Nanobody mutations at a site on UPF0250 protein DD827_04520

A helix-borne tyrosine, with its broad aromatic face and polar tip, marks the site examined here on the gammaproteobacterial UPF0250 protein DD827_04520. The site also takes in nonpolar strand residues and an acidic loop near the N-terminus. The binder is a 114-residue nanobody (VHH). All structures and binding effects described here are computed, and none is measured.

Target sequence: MTEETENCEEDTLFEFPCEFPIKVMGADQEKLSEVLREALQQHSPECVDREFTLRPSSKGRFVGITVTITATSKPQLDAIYQALSDSKEVLVAL

Starting nanobody: QVQLVETGGGLVQPGGSLRLSCTASGFTFRLRNMTWYRQAPGKQRELVAVIVAGIDFPNYTDSVRGRFTISRDNTKNMVYLQMNSLKPEDTAVYYCNVWDDDSWGQGTQVTVSS

A model of the two together, with the target as the first chain:
């Protein structure tokens, strides 16, 4: 049965599947992108080709990358955030 | 309008612990990423920890990882920062904040000194 996708930022944040925006920040854009793609490959492979939105800092010291995925469970999201948090390339994951 | 009130700061010896609280109002609390920042005298405000909305996943800067714990209570609109193994370098005014928002509370002073 095809599930209806919901936005996780609605009042029912615990209902999956939902569209969930993941943002990471770090200093090295290429390595940050690789870490994010690897985390998606491992934990959300259907979303590995999703478009990244990049926003460098005004002084060029940091870059933010946002990707929106179709999240299927809290353990899946926790695994993605844990992988990002474990990487030296990630300053913060939001 | 966003209102943030930080409490729980104080004077503590190195190795000690403190628990900071932040009462938030003026926005839909459970939907927003909440953060703790700190600012030492003469330094720029720096990020300490983030708790991701919805899933409540905690995230920390390297300098506090393993020592600090961020948490939240969506029924009380509160954010907490449990600070363990405190060092003199943790001395600062601590602020809670809504991610990507420019509204700030007065902060709460943490002083780690013997």
């Amino acid at each position: 049965m095809t599930e209806e996708t919901e936005n996780c930022e609605e009042d029912t944040l615990f209902e999956f599947p939902c569209e969930f925006p993941i943002k990471v920040m770090g200093a090295d854009q290429e390595k940050l992108s690789e870490v994010l793609r690897e985390a998606l490959q491992q934990h959300s492979p259907e979303c590995v080709d999703r478009e990244f939105t990049l926003r460098p800092s005004s002084k060029g010291r940091f870059v933010g990358i946002t990707v929106t995925i179709t999240a299927t469970s809290k353990p899946q999201l926790d695994a993605i955030y844990q992988a990002l948090s474990d990487s030296k390339e990630v300053l913060v994951a939001l | 309008q966003v209102q943030l009130v930080e409490t729980g700061g104080g004077l503590v010896q190195p190795g000690g612990s403190l628990r900071l609280s932040c009462t938030a109002s003026g926005f839909t609390f459970r939907l927003r990423n909440m953060t703790w920042y700190r600012q030492a005298p003469g330094k720029q405000r720096e990020l300490v920890a983030v708790i991701v909305a919805g899933i409540d996943f905690p995230n920390y800067t390297d300098s506090v990882r393993g020592r600090f714990t961020i948490s939240r209570d969506n029924t009380k609109n509160m954010v907490y920062l449990q600070m363990n193994s405190l060092k003199p370098e943790d001395t600062a005014v601590y602020y809670c904040n809504v991610w990507d928002d420019d509204s700030w509370g007065q902060g709460t002073q943490v002083t780690v000194s013997s």

Numbering is sequential along each chain rather than by an antibody scheme, and residues are the binder's unless assigned to the target. At the start, CDR2 supplies most of the interface, with Val52, Ile55 and Phe57 gathered around that tyrosine, target Tyr81. Arg30 in CDR1 pairs with target Asp11, and Trp99 in CDR3 rests on target Leu94. Each mutant is built on and compared with the reference, the best design up to that point.

Mutant 1. In the calculations, Leu31Tyr/Trp99Leu appears to compromise binding severely. Leu31 in CDR1 only grazes target Glu10, and the tyrosine finds no lasting partner. Leu99 still meets target Leu94, but with a smaller side chain than the indole. Elsewhere, Ile55 leaves target Phe20 and Phe57 shifts from target Asp78 toward Ser85. The two mutations cannot be judged separately, and neither is kept.

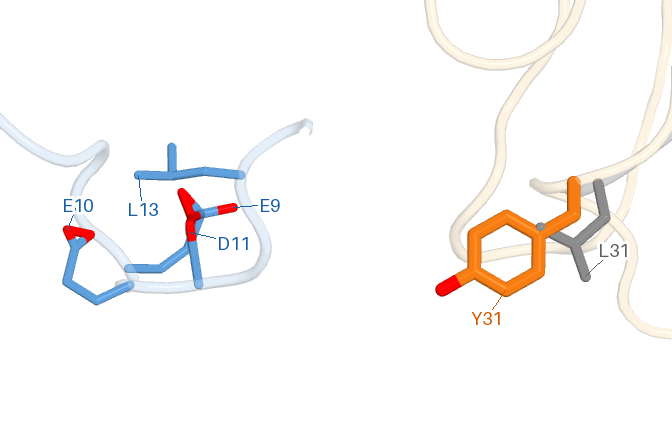
Leu31Tyr near target Glu9, Glu10, Asp11 and Leu13, with the old side chain in gray, the new one in orange and target residues in blue. Here and below, any dashes link polar atoms that lie close in one sampled model; the text follows the consensus of the predictions, so the two can differ.

Mutant 2. With Arg30Lys/Phe57Tyr, the binder is predicted to hold the target less firmly. Lys30 keeps the positive charge but loses the salt bridge to target Asp11. Tyr57 stays against target Tyr81 and hydrogen bonds to the side chain and backbone of target Gln82, while giving up target Asp78. The new polar contacts may not repay the lost ones, although either mutation could be responsible. The reference is unchanged.

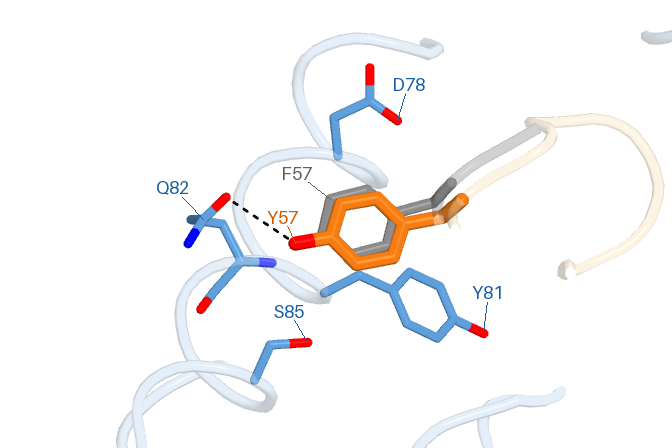
Phe57Tyr with target Asp78, Tyr81, Gln82 and Ser85.

Mutant 3. On the computed evidence, Ala53Arg is a gain for binding. Ala53 in CDR2 hardly reaches target Phe20, whereas arginine lies against the ring, which Ile55 now vacates. The long side chain probably helps by covering aromatic surface that a methyl group cannot, and its charge suits the acidic loop nearby. This mutant becomes the reference.

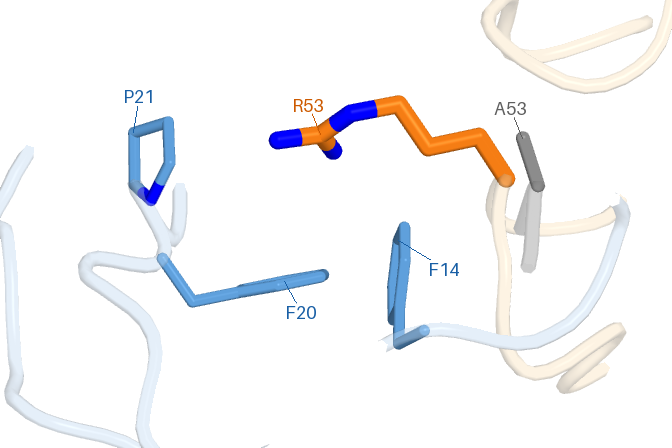
Ala53Arg with target Phe14, Phe20 and Pro21.

Mutant 4. Phe57Ser is introduced, and predicted affinity falls. In the reference, the phenyl ring spans target Tyr81, Gln82 and Ser85 along the helix. Serine retains contact with target Tyr81 and hydrogen bonds to target Asp78, but lets go of the rest. An exposed hydrogen bond, competing with water, seems a poor exchange for that coverage. Phe57 is retained.

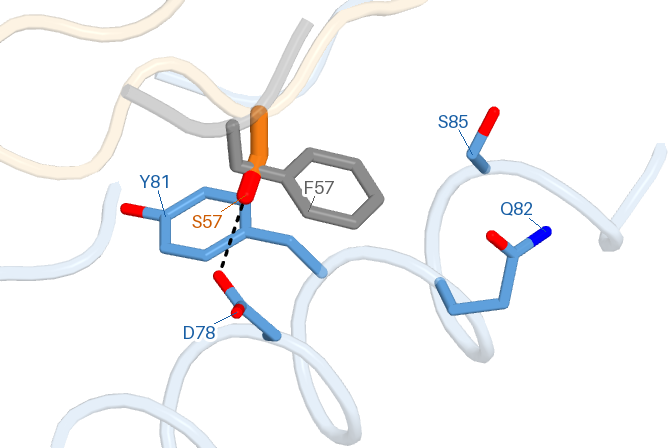
Phe57Ser with target Asp78, Tyr81, Gln82 and Ser85.

Mutant 5. According to the modelling, Val52Leu appears to compromise binding severely. Val52 sits between target Tyr81 and Leu94, where helix meets strand. With leucine, the complex cannot be placed reliably, so no new contacts can be described. The space plausibly admits a compact, β-branched side chain but not a longer one. Val52 stays.

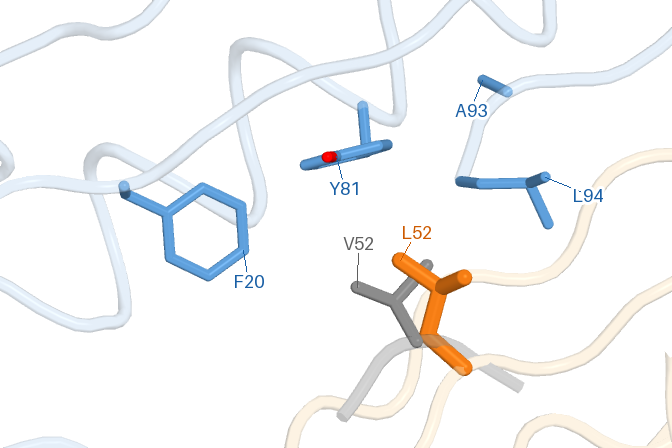
Val52Leu with target Phe20, Tyr81, Ala93 and Leu94.

Mutant 6. With Arg32Lys, the binder is expected to hold the target about as firmly as before. Neither side chain at this CDR1 position engages the target persistently, and the charge is conserved. Phe57 slips off target Ser85 without evident cost. The mutation is not adopted.

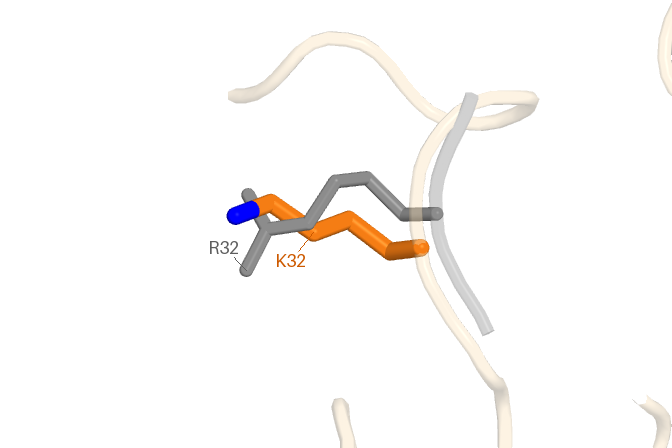
Arg32Lys, with no target residue near enough to be drawn.

Mutant 7. As modelled, Val50Ile/Gly54Ile is a gain for binding. Gly54 only brushes target Phe14, but isoleucine at this CDR2 position nestles against target Glu9, Phe14 and Phe20. Ile50 keeps target Leu94, while both it and framework Leu47 lose target Val92. Burial of the phenylalanines by Ile54 is the likelier source of the gain, though the pair does not establish this. Both mutations enter the reference.

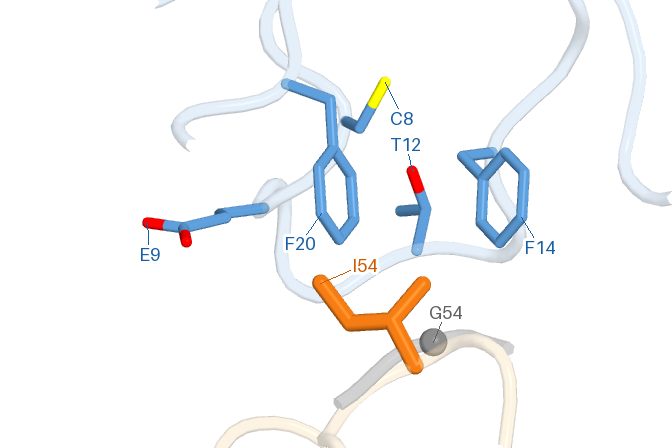
Gly54Ile with target Cys8, Glu9, Thr12, Phe14 and Phe20.

Mutant 8. The binder is modified by Val52Thr/Trp99Asp, and its computed affinity falls. Thr52 has the shape of valine but carries a hydroxyl, and it keeps target Leu94 while losing Tyr81. Asp99 abandons target Val92 and Leu94, both of which the tryptophan covers in the reference. CDR1 picks up contacts with target Glu10, Asp11 and Phe14, apparently too little to offset the lost nonpolar surface. Neither mutation is carried forward.

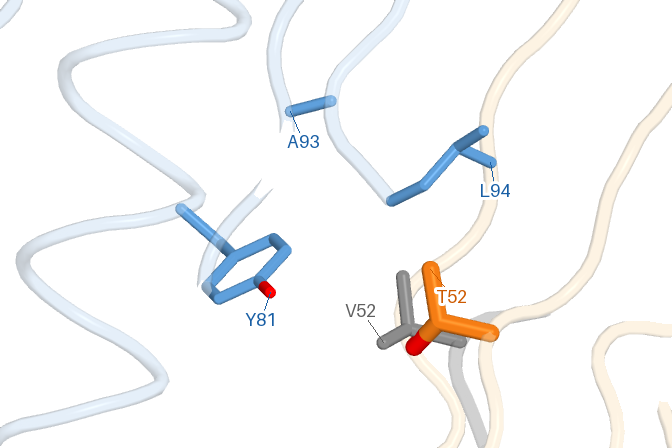
Val52Thr with target Tyr81, Ala93 and Leu94.

Mutant 9. In the predictions, Leu31Lys/Phe57Thr appears to compromise binding severely. Leu31 now lies along target Glu9, and lysine moves to target Asp11 without forming a salt bridge. Thr57, like serine, hydrogen bonds to target Asp78, but it also loses both target Tyr81 and Gln82. This fits a need for a ring at position 57, although Lys31 may share the cost. The reference stands.

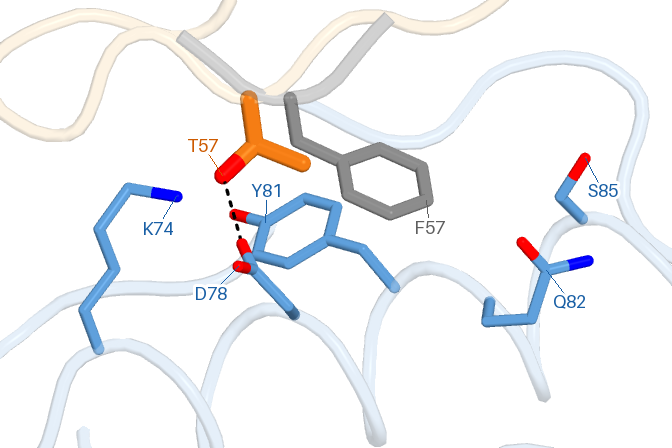
Phe57Thr with target Lys74, Asp78, Tyr81, Gln82 and Ser85.

Mutant 10. With Arg30Lys/Ile54Val, the modelled binder holds the target less firmly. Arg30 in this reference hydrogen bonds to the backbone of target Glu10, whereas lysine merely skims target Thr12 and Phe14. Val54, one carbon shorter than isoleucine, keeps target Phe14 and Phe20 but no longer reaches Glu9. Both changes loosen contact with the acidic loop, which may explain the result, and both are set aside.

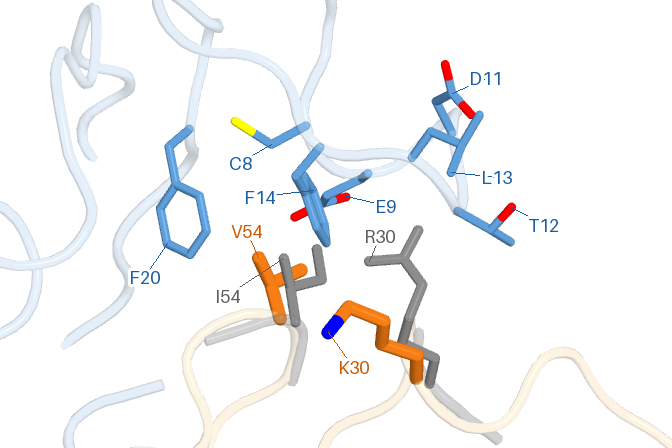
Ile54Val and Arg30Lys with target Glu9, Asp11, Thr12, Phe14 and Phe20.

Mutant 11. By computation, Thr28Asn is of little consequence for binding. Thr28 in CDR1 makes only glancing contact with target Asp11, and asparagine turns this into a hydrogen bond. At the rim of the interface, such a bond probably just replaces one with water. Thr28 remains.

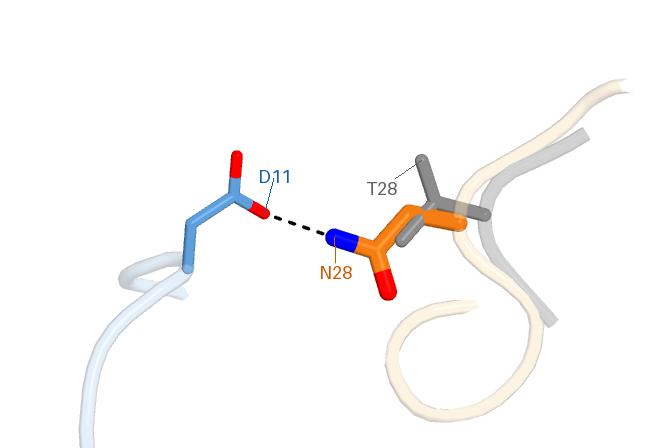
Thr28Asn with target Asp11.

Mutant 12. Trp99Met is introduced, and the predicted affinity falls. Methionine keeps target Leu94 but not Val92, and Asn33 in CDR1 also loses touch with target Leu94. Nonpolar character alone seems insufficient here, as a thin, flexible chain covers less of the strand than a broad indole. Trp99 is retained.

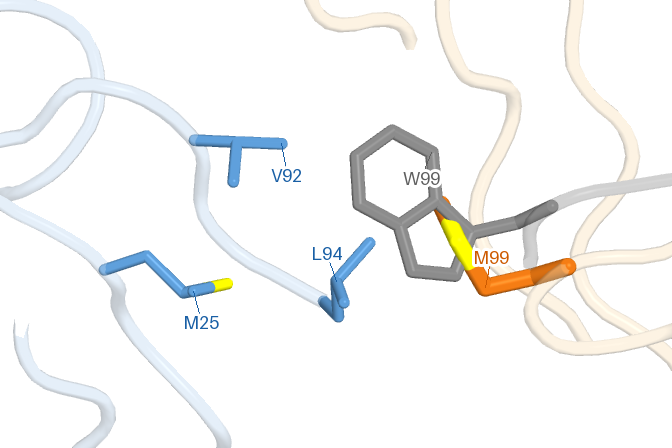
Trp99Met with target Met25, Val92 and Leu94.

Mutant 13. In the calculations, Arg53Gly appears to compromise binding severely. In the current reference, Arg53 forms a salt bridge with target Glu9, lies against target Phe20 and hydrogen bonds to the backbone of target Pro21. Glycine preserves none of this and may also make CDR2 more flexible. Arginine thus seems to tie the acidic loop and the strand to the binder at once, and it stays.

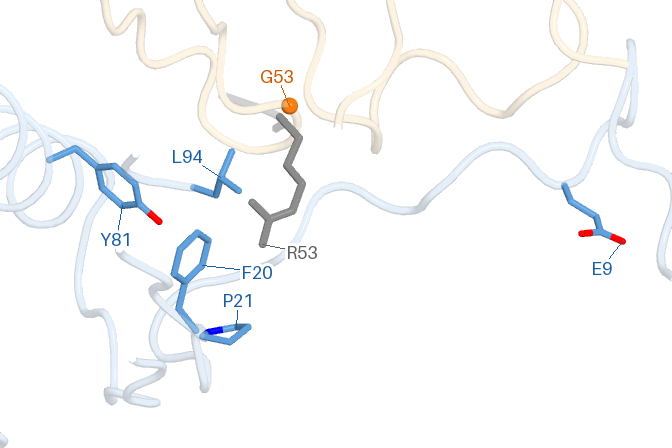
Arg53Gly with target Glu9, Phe20, Pro21, Tyr81 and Leu94.

Mutant 14. With Trp99Asp, the binder is predicted to hold the target far less firmly. The short carboxylate is ill suited to target Val92 and Leu94 and contacts neither. Leu31 and Ile54 also lose target Glu9, suggesting that the disturbance spreads across the interface. Asp99 alone could therefore account for the decline of mutant 8, and the contacts do not clearly explain why that double mutant fares less poorly. The reference is kept.

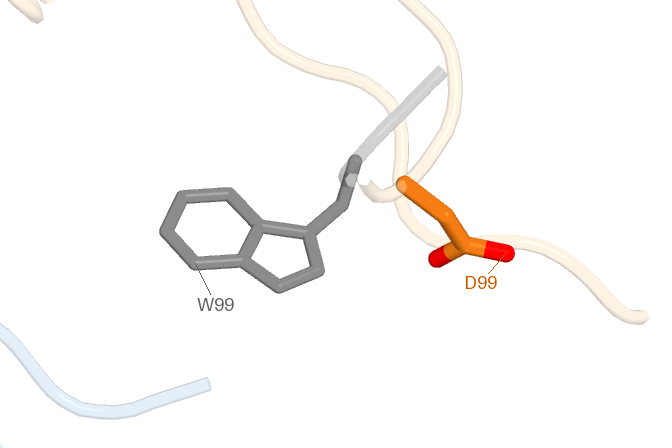
Trp99Asp, with the old binder laid onto the new pose and no target residue near enough to be drawn.

Mutant 15. On the computed evidence, Ile50Val/Arg53Ala is a loss for binding. Both positions revert to their starting residues. Val50 and Leu47 regain target Val92, but Ala53 gives up target Glu9 and Pro21 and scarcely meets Phe20. Given mutants 3 and 13, removal of the arginine is the probable cause, and the separate value of Ile50 remains unresolved. Neither reversion is adopted.

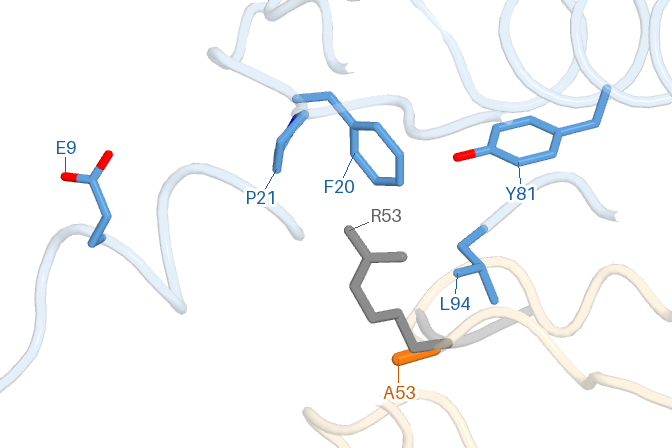
Arg53Ala with target Glu9, Phe20, Pro21, Tyr81 and Leu94.

Mutant 16. The binder is modified by Leu31Asp/Ile54Asp, and its predicted affinity falls sharply. Both original side chains lie against target Glu9, and Ile54 also covers target Phe14 and Phe20. The mutant yields no dependable model of the complex. Repulsion from the acidic loop and loss of nonpolar burial are both plausible, and the share of each position is unknown. Leu31 and Ile54 remain.

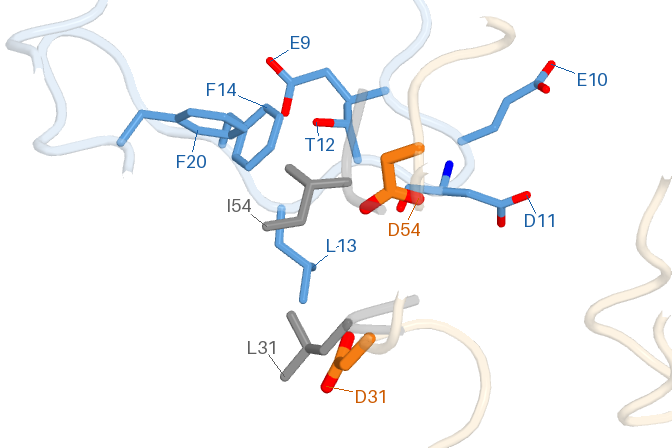
Ile54Asp and Leu31Asp with target Glu9, Glu10, Asp11, Phe14 and Phe20.

Mutant 17. According to the modelling, Asn59Asp appears to boost binding. In the reference, Asn59 in CDR2 hydrogen bonds to target Ser85, and aspartate does the same, so the contacts alone do not explain the gain. A carboxylate may simply be the better acceptor for the serine hydroxyl, at a spot away from the acidic loop. This mutant becomes the reference.

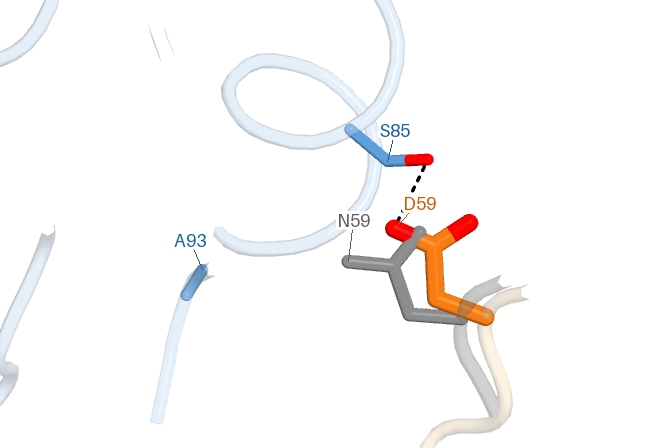
Asn59Asp with target Ser85 and Ala93.

Mutant 18. With Val52Trp, the binder is expected to hold the target far less firmly. Val52 rests against target Tyr81, and with tryptophan in its place no trustworthy binding geometry emerges. Together with the leucine result, this suggests a tight size limit beside the tyrosine. Val52 is retained.

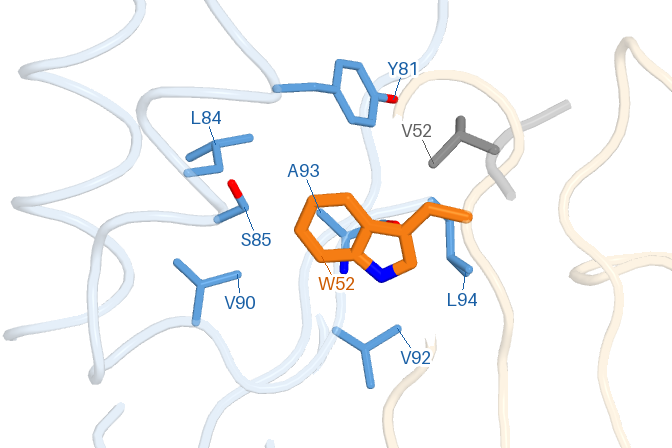
Val52Trp with target Tyr81, Leu84, Ser85, Val92 and Leu94.

The best design overall is mutant 17, which carries Val50Ile/Ala53Arg/Gly54Ile/Asn59Asp, all in CDR2. It is predicted to bind far better than the starting nanobody, and its interface is modelled with confidence.

Final nanobody: QVQLVETGGGLVQPGGSLRLSCTASGFTFRLRNMTWYRQAPGKQRELVAIIVRIIDFPDYTDSVRGRFTISRDNTKNMVYLQMNSLKPEDTAVYYCNVWDDDSWGQGTQVTVSS

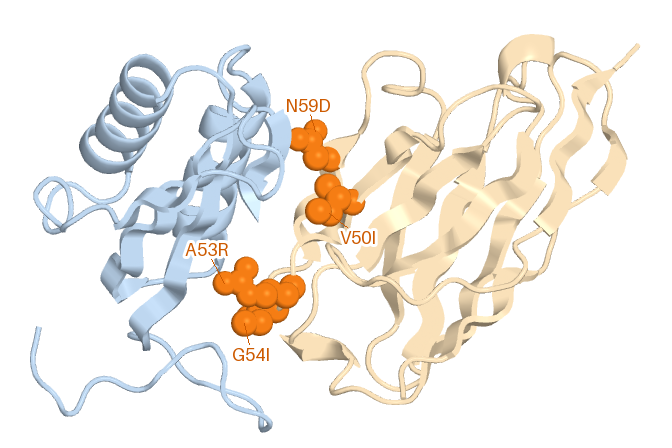
The whole final complex, with the target in pale blue, the binder in pale orange and side chains that differ from the start as orange spheres.

The predictions favor a binder that surrounds target Tyr81 with closely fitted nonpolar residues: a compact valine at position 52 and a phenyl ring at 57. Ile55, never mutated here, completes the group by contacting target Lys74, Leu77 and Tyr81. Toward the acidic loop, they favor arginine at 53 to link target Glu9, Phe20 and Pro21 and, on the evidence of paired mutations, isoleucine at 54 over target Phe14 and Phe20. Target Val92 and Leu94 are best served by the broad indole of Trp99, with Ile50 and Asn33 also meeting the leucine, while target Ser85 prefers aspartate to asparagine at 59.

The predictions disfavor larger residues at 52, loss of the arginine at 53, a small polar residue at 57, and narrower or acidic side chains at 99. Arg30 and Leu31 are best left in place and acidic residues kept away from 31 and 54, though these changes are tested only in pairs. Positions 28 and 32 tolerate the conservative changes tried, and an added hydrogen bond does not by itself improve predicted binding.